Antibody substitutions against a helix-turn-helix regulator from Apilactobacillus

The antibody covers a surface of helices and connecting loops, where leucines and a tyrosine lie among asparagines and charged side chains. This surface belongs to the target, a helix-turn-helix transcriptional regulator from Apilactobacillus.

Target sequence: MTILKILFTLQAARINLGYTQKDVSRLLNVNVNTIVNWEKDSSNLTFKRIKQFSSIYHIPKDMIFFGNKNEFIRNYRKNENKLIKT

Starting antibody Fv: VH: QVQLQQSGPRLVRPSQTLSLTCAISGDSVSNGNSFWSWIRQSPSRGLEWLGRTNLGDDIFNDYAVSVKSRITVNPDTSRNQFTLQLNSVTPEDTALYYCAREDDNDEDSPGLHFDYWGQGTLVTVSS VL: QSALTQPASVSGSPGQSITISCTGTSSDIGRYDFVNWYQQHPDKAPKVLLYEVSKRASGVSSRFSGSKSGNTASLTISGLQAEDQADYHCSSNDPREGHVFGGGTKLTVL

A model of the two together, with the target as the first chain:
């Protein structure tokens, strides 16, 4: 039986908490456009920023996807039919 | 050493626009790691954050809910300064106004504190 | 109408320790470690003492320490000195409100 591990994208984690991108810009003290860009592609985030996102979203960093969002969606769609009913 | 020097009129009539300027030395208003804020202080409300600007890749302005309909904060790279404009003032806007830098000198902190402040400008809104 | 609650005044004698409280909510102090303390002498701008609950700003004496528990942060000043007589302001950050401040505490050194 194959079970996909569900990771939160940065966008999904934010929306689940009801935060706007502006709210997150205030929590991380960055320009809102930086948040927009990081949600599109977080593959180059520093360890400082990864820790900050984990802290403000209260999600362990290994449950957050850090990378290109479009690649995440593509890989998720490829793997969705691997679920096996018991 | 960063220094912030404020200037602007100290008396403003009700319904007019309050305008203040903060000149920066020792840093640049276009420093993308810095936010440049306006804060005011009154006996009845204490310290109150009004808004900020950042000149990262694009201009970003962020205003407190209480004043967002009336406030503009503008950076000026040519003079290395930033300004406050607060429209339609009332006597409730009488306060000691400060400019301040919001920056991160600690690699483990987002820098959500004000490390340098201007000298303050007492603005009275009165007929 | 301060978002954070501080006592209006505290007093102490030289050499004593005093503590100033700052109470917020589960959406600010209770949720994040974005707690700062500022010292303000008469007719002067505020000066940051502590940030991120307990980190001391450059040049700040180790007599100043900070902590938090639940929704309440505390500033402790040990070895109280006459020059510590000032107003003390706490602040935090709320994603909806931005920067929020306490009402301030006047410290008198007797």
């Amino acid at each position: 039986m194959t079970i996909l591990k569900i990771l939160f994208t940065l966008q999904a984690a934010r929306i689940n908490l009801g935060y706007t991108q502006k709210d997150v810009s205030r929590l991380l003290n960055v320009n809102v456009n930086t948040i927009v860009n990081w949600e599109k592609d977080s593959s180059n985030l520093t360890f400082k920023r990864i820790k900050q996102f984990s802290s403000i979203y209260h999600i362990p960093k290994d449950m957050i996807f850090f990378g290109n969002k479009n690649e995440f969606i593509r890989n998720y769609r490829k793997n969705e039919n691997k679920l096996i009913k018991t | 050493q960063v220094q912030l020097q404020q200037s602007g009129p100290r008396l403003v009539r009700p319904s007019q626009t309050l305008s203040l300027t903060c000149a920066i030395s020792g840093d640049s208003v276009s420093n993308g790691n810095s936010f440049w804020s306006w804060i005011r202080q009154s006996p009845s409300r204490g310290l109150e954050w009004l808004g900020r600007t950042n000149l990262g890749d694009d201009i970003f302005n962020d205003y407190a809910v209480s004043v967002k309909s009336r406030i503009t904060v503008n950076p000026d790279t040519s003079r290395n300064q930033f300004t406050l404009q607060l429209n339609s003032v009332t006597p409730e806007d009488t306060a000691l106004y400060y400019c301040a830098r919001e920056d991160d000198n600690d690699e483990d902190s987002p820098g959500l504190h004000f490390d340098y402040w201007g000298q303050g400008t007492l603005v009275t809104v009165s007929s | 109408q301060s978002a954070l609650t501080q006592p209006a005044s505290v007093s102490g004698s030289p050499g004593q320790s005093i503590t100033i409280s700052c109470t917020g909510t589960s959406s600010d102090i209770g949720r994040y470690d974005f707690v700062n303390w500022y010292q303000q002498h008469p007719d002067k701008a505020p000066k940051v003492l502590l940030y991120e609950v307990s980190k001391r700003a450059s040049g700040v004496s180790s007599r100043f320490s900070g902590s938090k528990s639940g929704n309440t942060a505390s500033l402790t000043i040990s070895g109280l000195q006459a020059e510590d007589q000032a107003d003390y302001h706490c602040s935090s950050n709320d994603p909806r409100e931005g920067h929020v401040f306490g009402g301030g505490t006047k410290l008198t050194v007797l």

Every structure and binding effect here is computed, and none is measured. H: and L: mark the antibody's heavy and light chains, each numbered sequentially, and unprefixed residues are the target's. Each step is compared with the incumbent, the best design so far.

1. H:G111, in CDR-H3, grazes N29. What does adding a methyl group with H:G111A do? Prediction: it makes little difference, and the incumbent stays. Alanine finds no steady target contact, so the methyl probably has nothing to pack against.

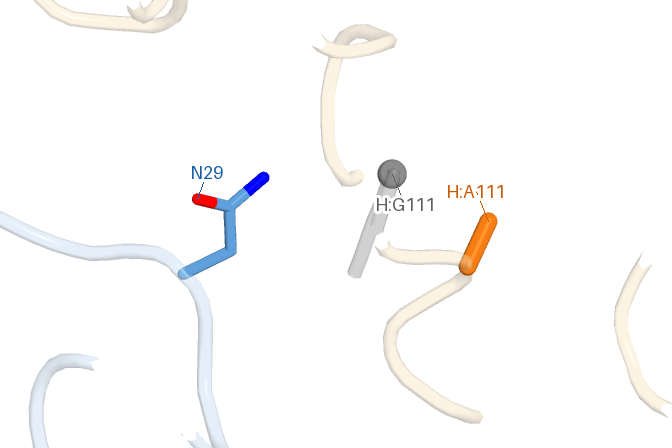
H:G111A beside N29, with the old side chain gray, the new one orange and target residues blue. Throughout, dashed lines are the polar contacts of just the one model drawn; the text counts only contacts that most of the models share.

2. L:N93, in CDR-L3, only brushes R26. How does the much larger side chain of L:N93W fare? Prediction: it is expected to hurt and is dropped. The variant cannot be placed reliably on the target, so crowding by the indole ring is only a guess at the cause.

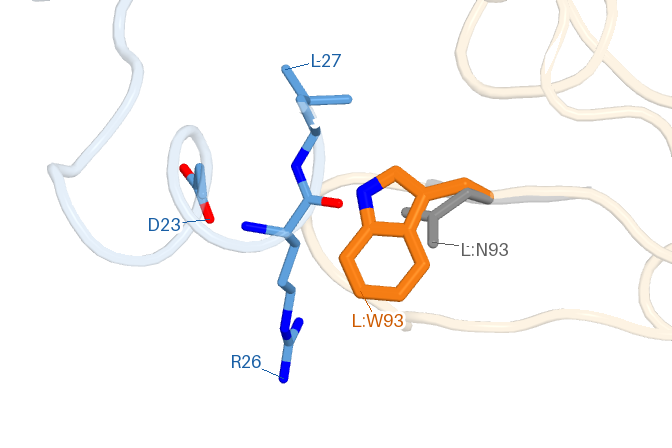
L:N93W overlaid on the incumbent's pose, with D23, R26 and L27.

3. What if the same asparagine beside R26 becomes valine, in L:N93V? Prediction: this is expected to help, and the variant becomes the incumbent. Valine lightly touches R26 and L27. A compact nonpolar group may suit the leucine and the arginine's hydrocarbon stem better than either a polar amide or a bulky ring.

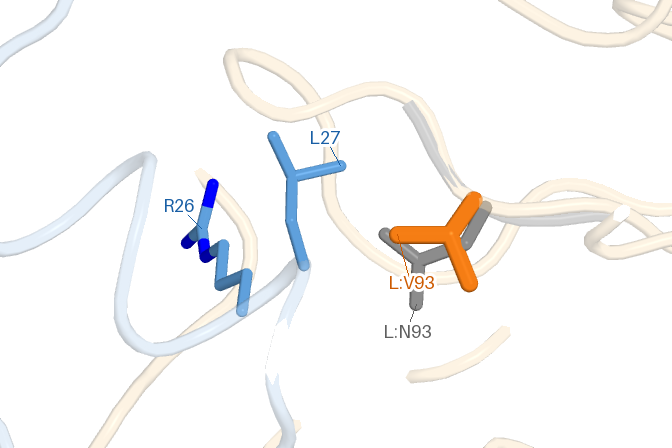
L:N93V with R26 and L27.

4. H:D103, in CDR-H3, has no steady target contact, while L:D94, in CDR-L3, skims R26. What comes of neutralizing both with H:D103N + L:D94N? Prediction: the pair is expected to help and is carried forward. Neither asparagine contacts the target consistently, so the contacts do not explain the gain, and neither substitution can take the credit alone.

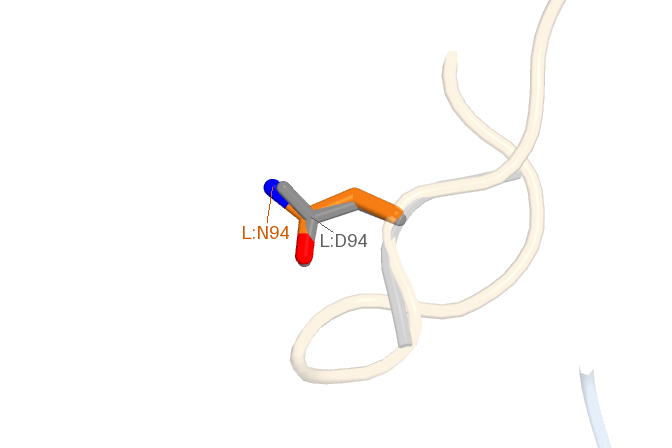
L:D94N, with no target residue near enough to draw.

5. L:P95, in CDR-L3, rests against D23 and L27 and makes a backbone hydrogen bond to R26. How does L:P95F compare? Prediction: phenylalanine is expected to hurt, so proline stays. The new residue keeps the backbone bond but lies against K22 and D23, leaving L27. Elsewhere, H:D62 stops packing against R26, and backbone bonds from H:Y63 to R26 and L:R31 to H58 disappear. Proline's small, rigid ring probably helps seat the antibody on this helix.

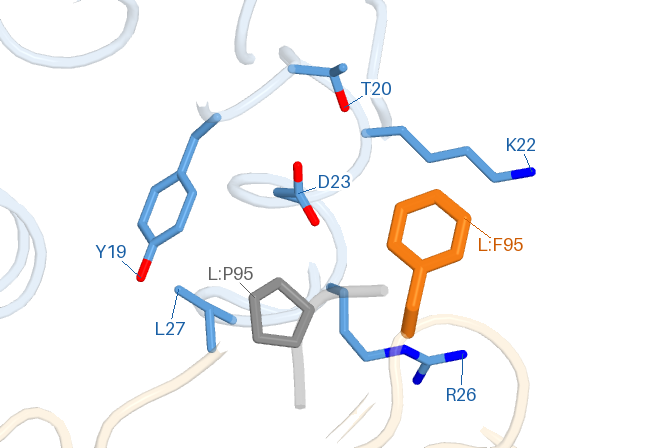
L:P95F with Y19, K22, D23, R26 and L27.

6. H:L112, in CDR-H3, lies against L27 and N29. L:R96, in CDR-L3, forms a salt bridge with D23 and a backbone bond to R26. What follows from H:L112Y + L:R96G? Prediction: together they are expected to hurt badly, and neither is kept. Tyrosine hydrogen-bonds to the backbone of L27 and touches L27, L28 and N29, while glycine retains only the R26 bond. H:N54 gains a bond to N31, but H:D108 loses its salt bridge with K51 and H:S109 its backbone bond to K48. Tyrosine may displace CDR-H3, or glycine may loosen CDR-L3; their effects cannot be separated.

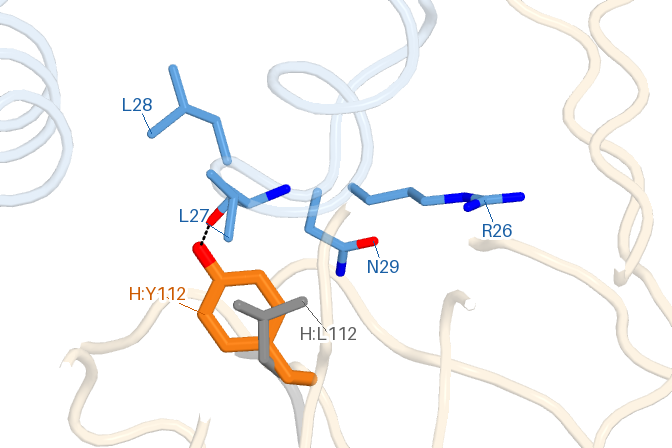
H:L112Y with R26, L27, L28 and N29.

7. H:E102, in CDR-H3, just reaches N29. What does the shorter, neutral side chain of H:E102T do? Prediction: it is expected to help and joins the incumbent. Threonine hydrogen-bonds to N29. H:W49 and H:R52 also settle against R26, and H:R52 bonds to S25, although the salt bridge from H:D108 to K51 goes. A small hydroxyl group plausibly pairs with the N29 amide without the cost of burying a charge.

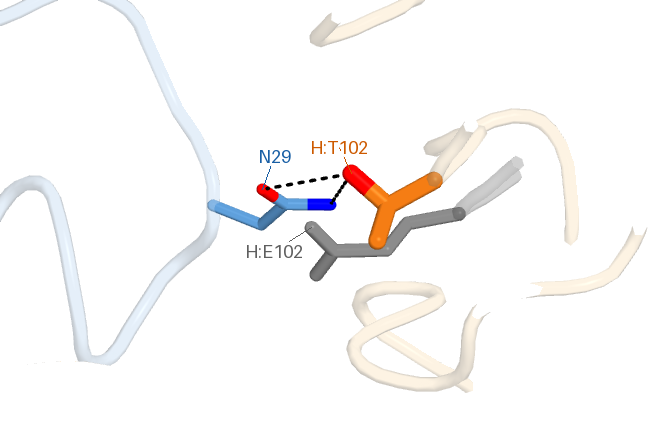
H:E102T with N29.

8. H:D58, in CDR-H2, makes a backbone hydrogen bond to N31. Does reversing its charge with H:D58K matter? Prediction: no real change is expected, and aspartate remains. Lysine keeps that bond and also leans on N33. A bond made through the backbone is probably indifferent to side-chain charge.

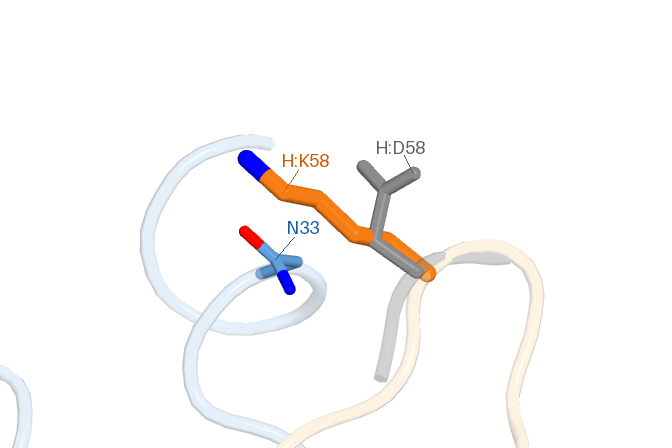
H:D58K with N33.

9. H:P110, in CDR-H3, has a backbone bond to N29. What happens with the broad ring of H:P110W? Prediction: the variant comes out about level and is not adopted. Tryptophan spreads over L27, L28, Q52, S55 and I56, but the N29 bond is lost, as is the packing of L:R31 against H58. The gains and losses may cancel.

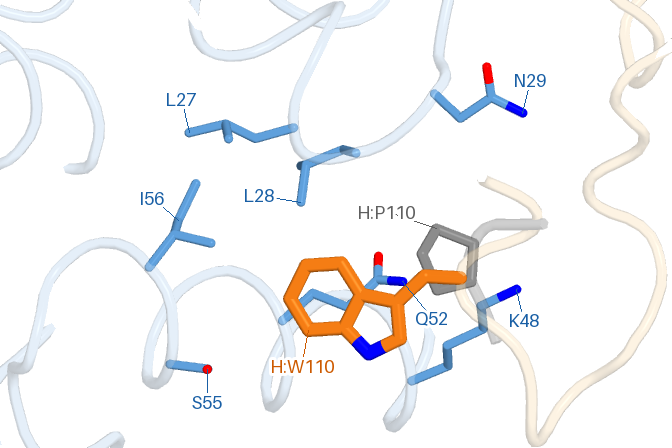
H:P110W with L27, L28, N29, Q52, S55 and I56.

10. H:N54, in CDR-H2, touches and hydrogen-bonds to N31. L:R96 pairs with D23 and bonds to R26 and the backbone of G18. Where does H:N54Q + L:R96F leave the design? Prediction: about where it stands, so the incumbent holds. Glutamine scarcely reaches N31. Phenylalanine keeps the R26 backbone bond and trades the salt bridge and G18 bond for packing against Y19 and D23. L:P95 also meets Y19, while H:W49 leaves R26, H:F60 leaves S25 and H:D58 loses its N31 bond. Packing around Y19 may offset these losses.

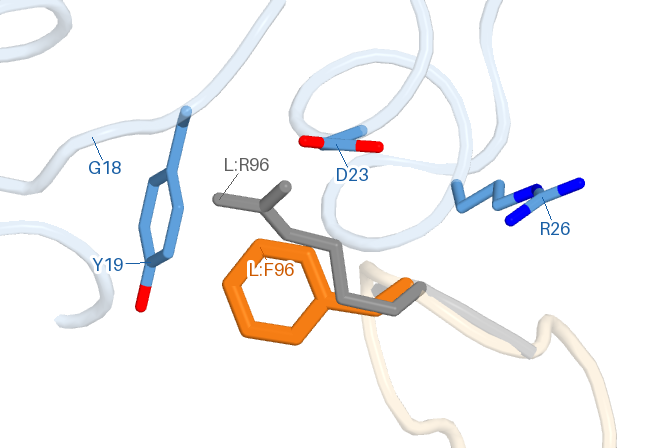
L:R96F with G18, Y19, D23 and R26.

11. H:F60, in CDR-H2, covers S25, N31 and V32, and L:R96 still engages G18, D23 and R26. What is the effect of H:F60Y + L:R96K? Prediction: the pair is roughly neutral and is set aside. Tyrosine stays on N31 and V32 but leaves S25, while lysine reproduces arginine's contacts. Keeping an aromatic ring and a positive charge probably preserves the relevant chemistry.

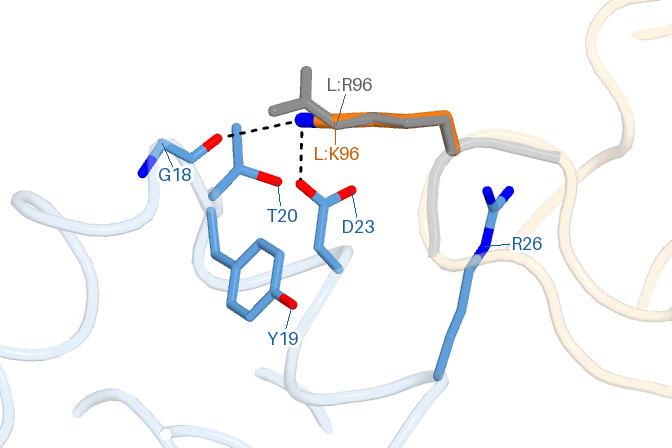
L:R96K with G18, Y19, D23 and R26.

12. L:Y32, in CDR-L1, hydrogen-bonds to Y19 and sits against L27 and I56. How does the smaller ring of L:Y32H do? Prediction: it is expected neither to help nor to hurt, and tyrosine stays. Histidine keeps the packing without the Y19 bond, while L:P95 gains contact with Y19 and H:W49 loses R26. The hydrogen bond appears dispensable.

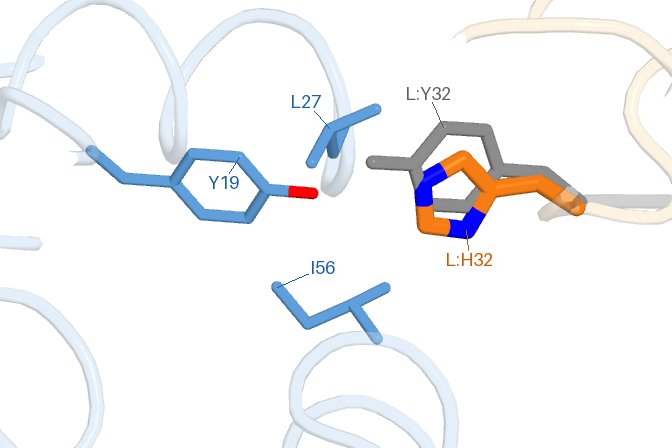
L:Y32H with Y19, L27 and I56.

13. Its neighbor L:R31 bonds to Y19 and lies along H58. What does shortening it with L:R31S change? Prediction: very little overall, so the incumbent stands. Serine drops the Y19 bond and only grazes H58. The long, flexible arginine may gain little from those contacts over what water offers.

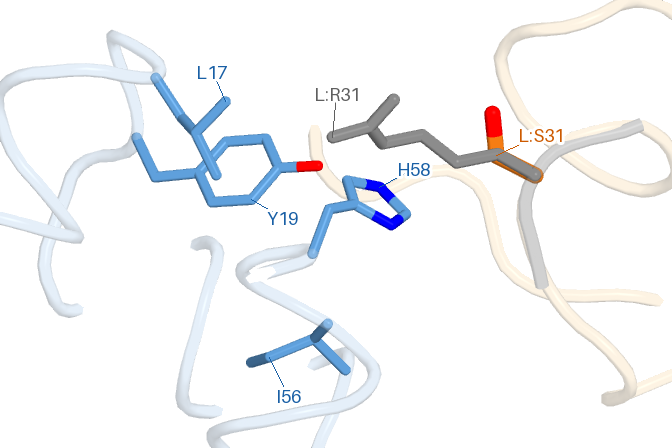
L:R31S with L17, Y19, I56 and H58.

14. L:G98, in CDR-L3, makes slight contact with R26. What happens when L:G98E puts an acid near that arginine? Prediction: the substitution is expected to hurt greatly, and glycine is retained. No reliable bound arrangement emerges, so contacts cannot supply the reason. There may be no room for glutamate, or the loop may need a backbone shape that favors glycine.

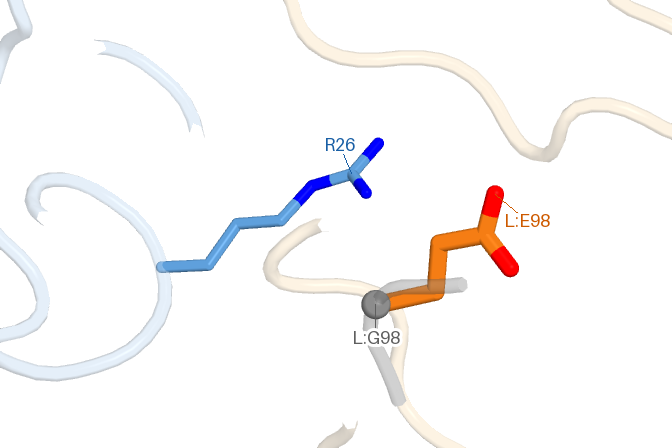
L:G98E overlaid on the incumbent's pose, with R26.

15. H:D104, in CDR-H3, forms salt bridges with K48 and R49. What results from removing its charge with H:D104N? Prediction: expected binding is about the same, and the incumbent is unchanged. Asparagine touches N29, bonds to its backbone and makes a backbone bond to K48. H:P110 meets Q52 and L:F34 meets I56, while H:R52 loses its bond to S25. The new contacts may compensate for the salt bridges.

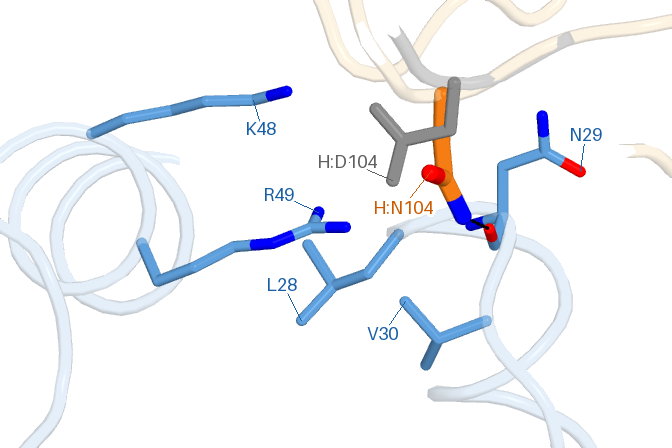
H:D104N with L28, N29, V30, K48 and R49.

The best design of the series carries H:E102T + H:D103N + L:N93V + L:D94N. It is predicted to bind far better than the start, and its interface is modelled with confidence.

Final sequence: VH: QVQLQQSGPRLVRPSQTLSLTCAISGDSVSNGNSFWSWIRQSPSRGLEWLGRTNLGDDIFNDYAVSVKSRITVNPDTSRNQFTLQLNSVTPEDTALYYCARTNDNDEDSPGLHFDYWGQGTLVTVSS VL: QSALTQPASVSGSPGQSITISCTGTSSDIGRYDFVNWYQQHPDKAPKVLLYEVSKRASGVSSRFSGSKSGNTASLTISGLQAEDQADYHCSSVNPREGHVFGGGTKLTVL

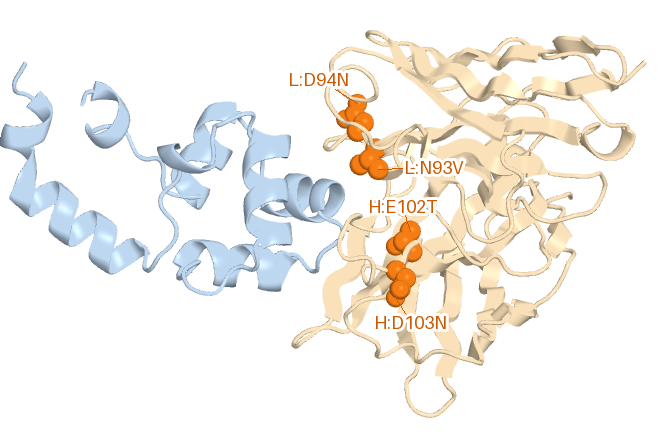
The final complex, with the target pale blue, the antibody pale orange and side chains that differ from the start as orange spheres.

The predictions favor a binder that surrounds R26, L27 and the loop from N29 to N31. H:W49, H:R52, H:D62, H:Y63 and CDR-L3 gather around R26, while L:Y32, L:F34 and L:P95 cover L27. H:F35, H:R52, H:T102 and H:L112 meet N29, and H:F60 lies over N31 and V32. Several of these positions are never varied, so their roles rest on modelled contacts alone.

Near this center, the favored side chains are compact: nonpolar valine at L:93, proline at L:95, glycine at L:98 and a hydrogen-bonding threonine at H:102. Neutral amides at H:103 and L:94 are favored as a pair. There is more latitude at H:58, H:104, H:110, L:31 and L:32 and, in the combinations tried, at H:54, H:60 and L:96. The predictions argue against tryptophan at L:93, phenylalanine at L:95 and, most strongly, glutamate at L:98 or the combination H:L112Y + L:R96G.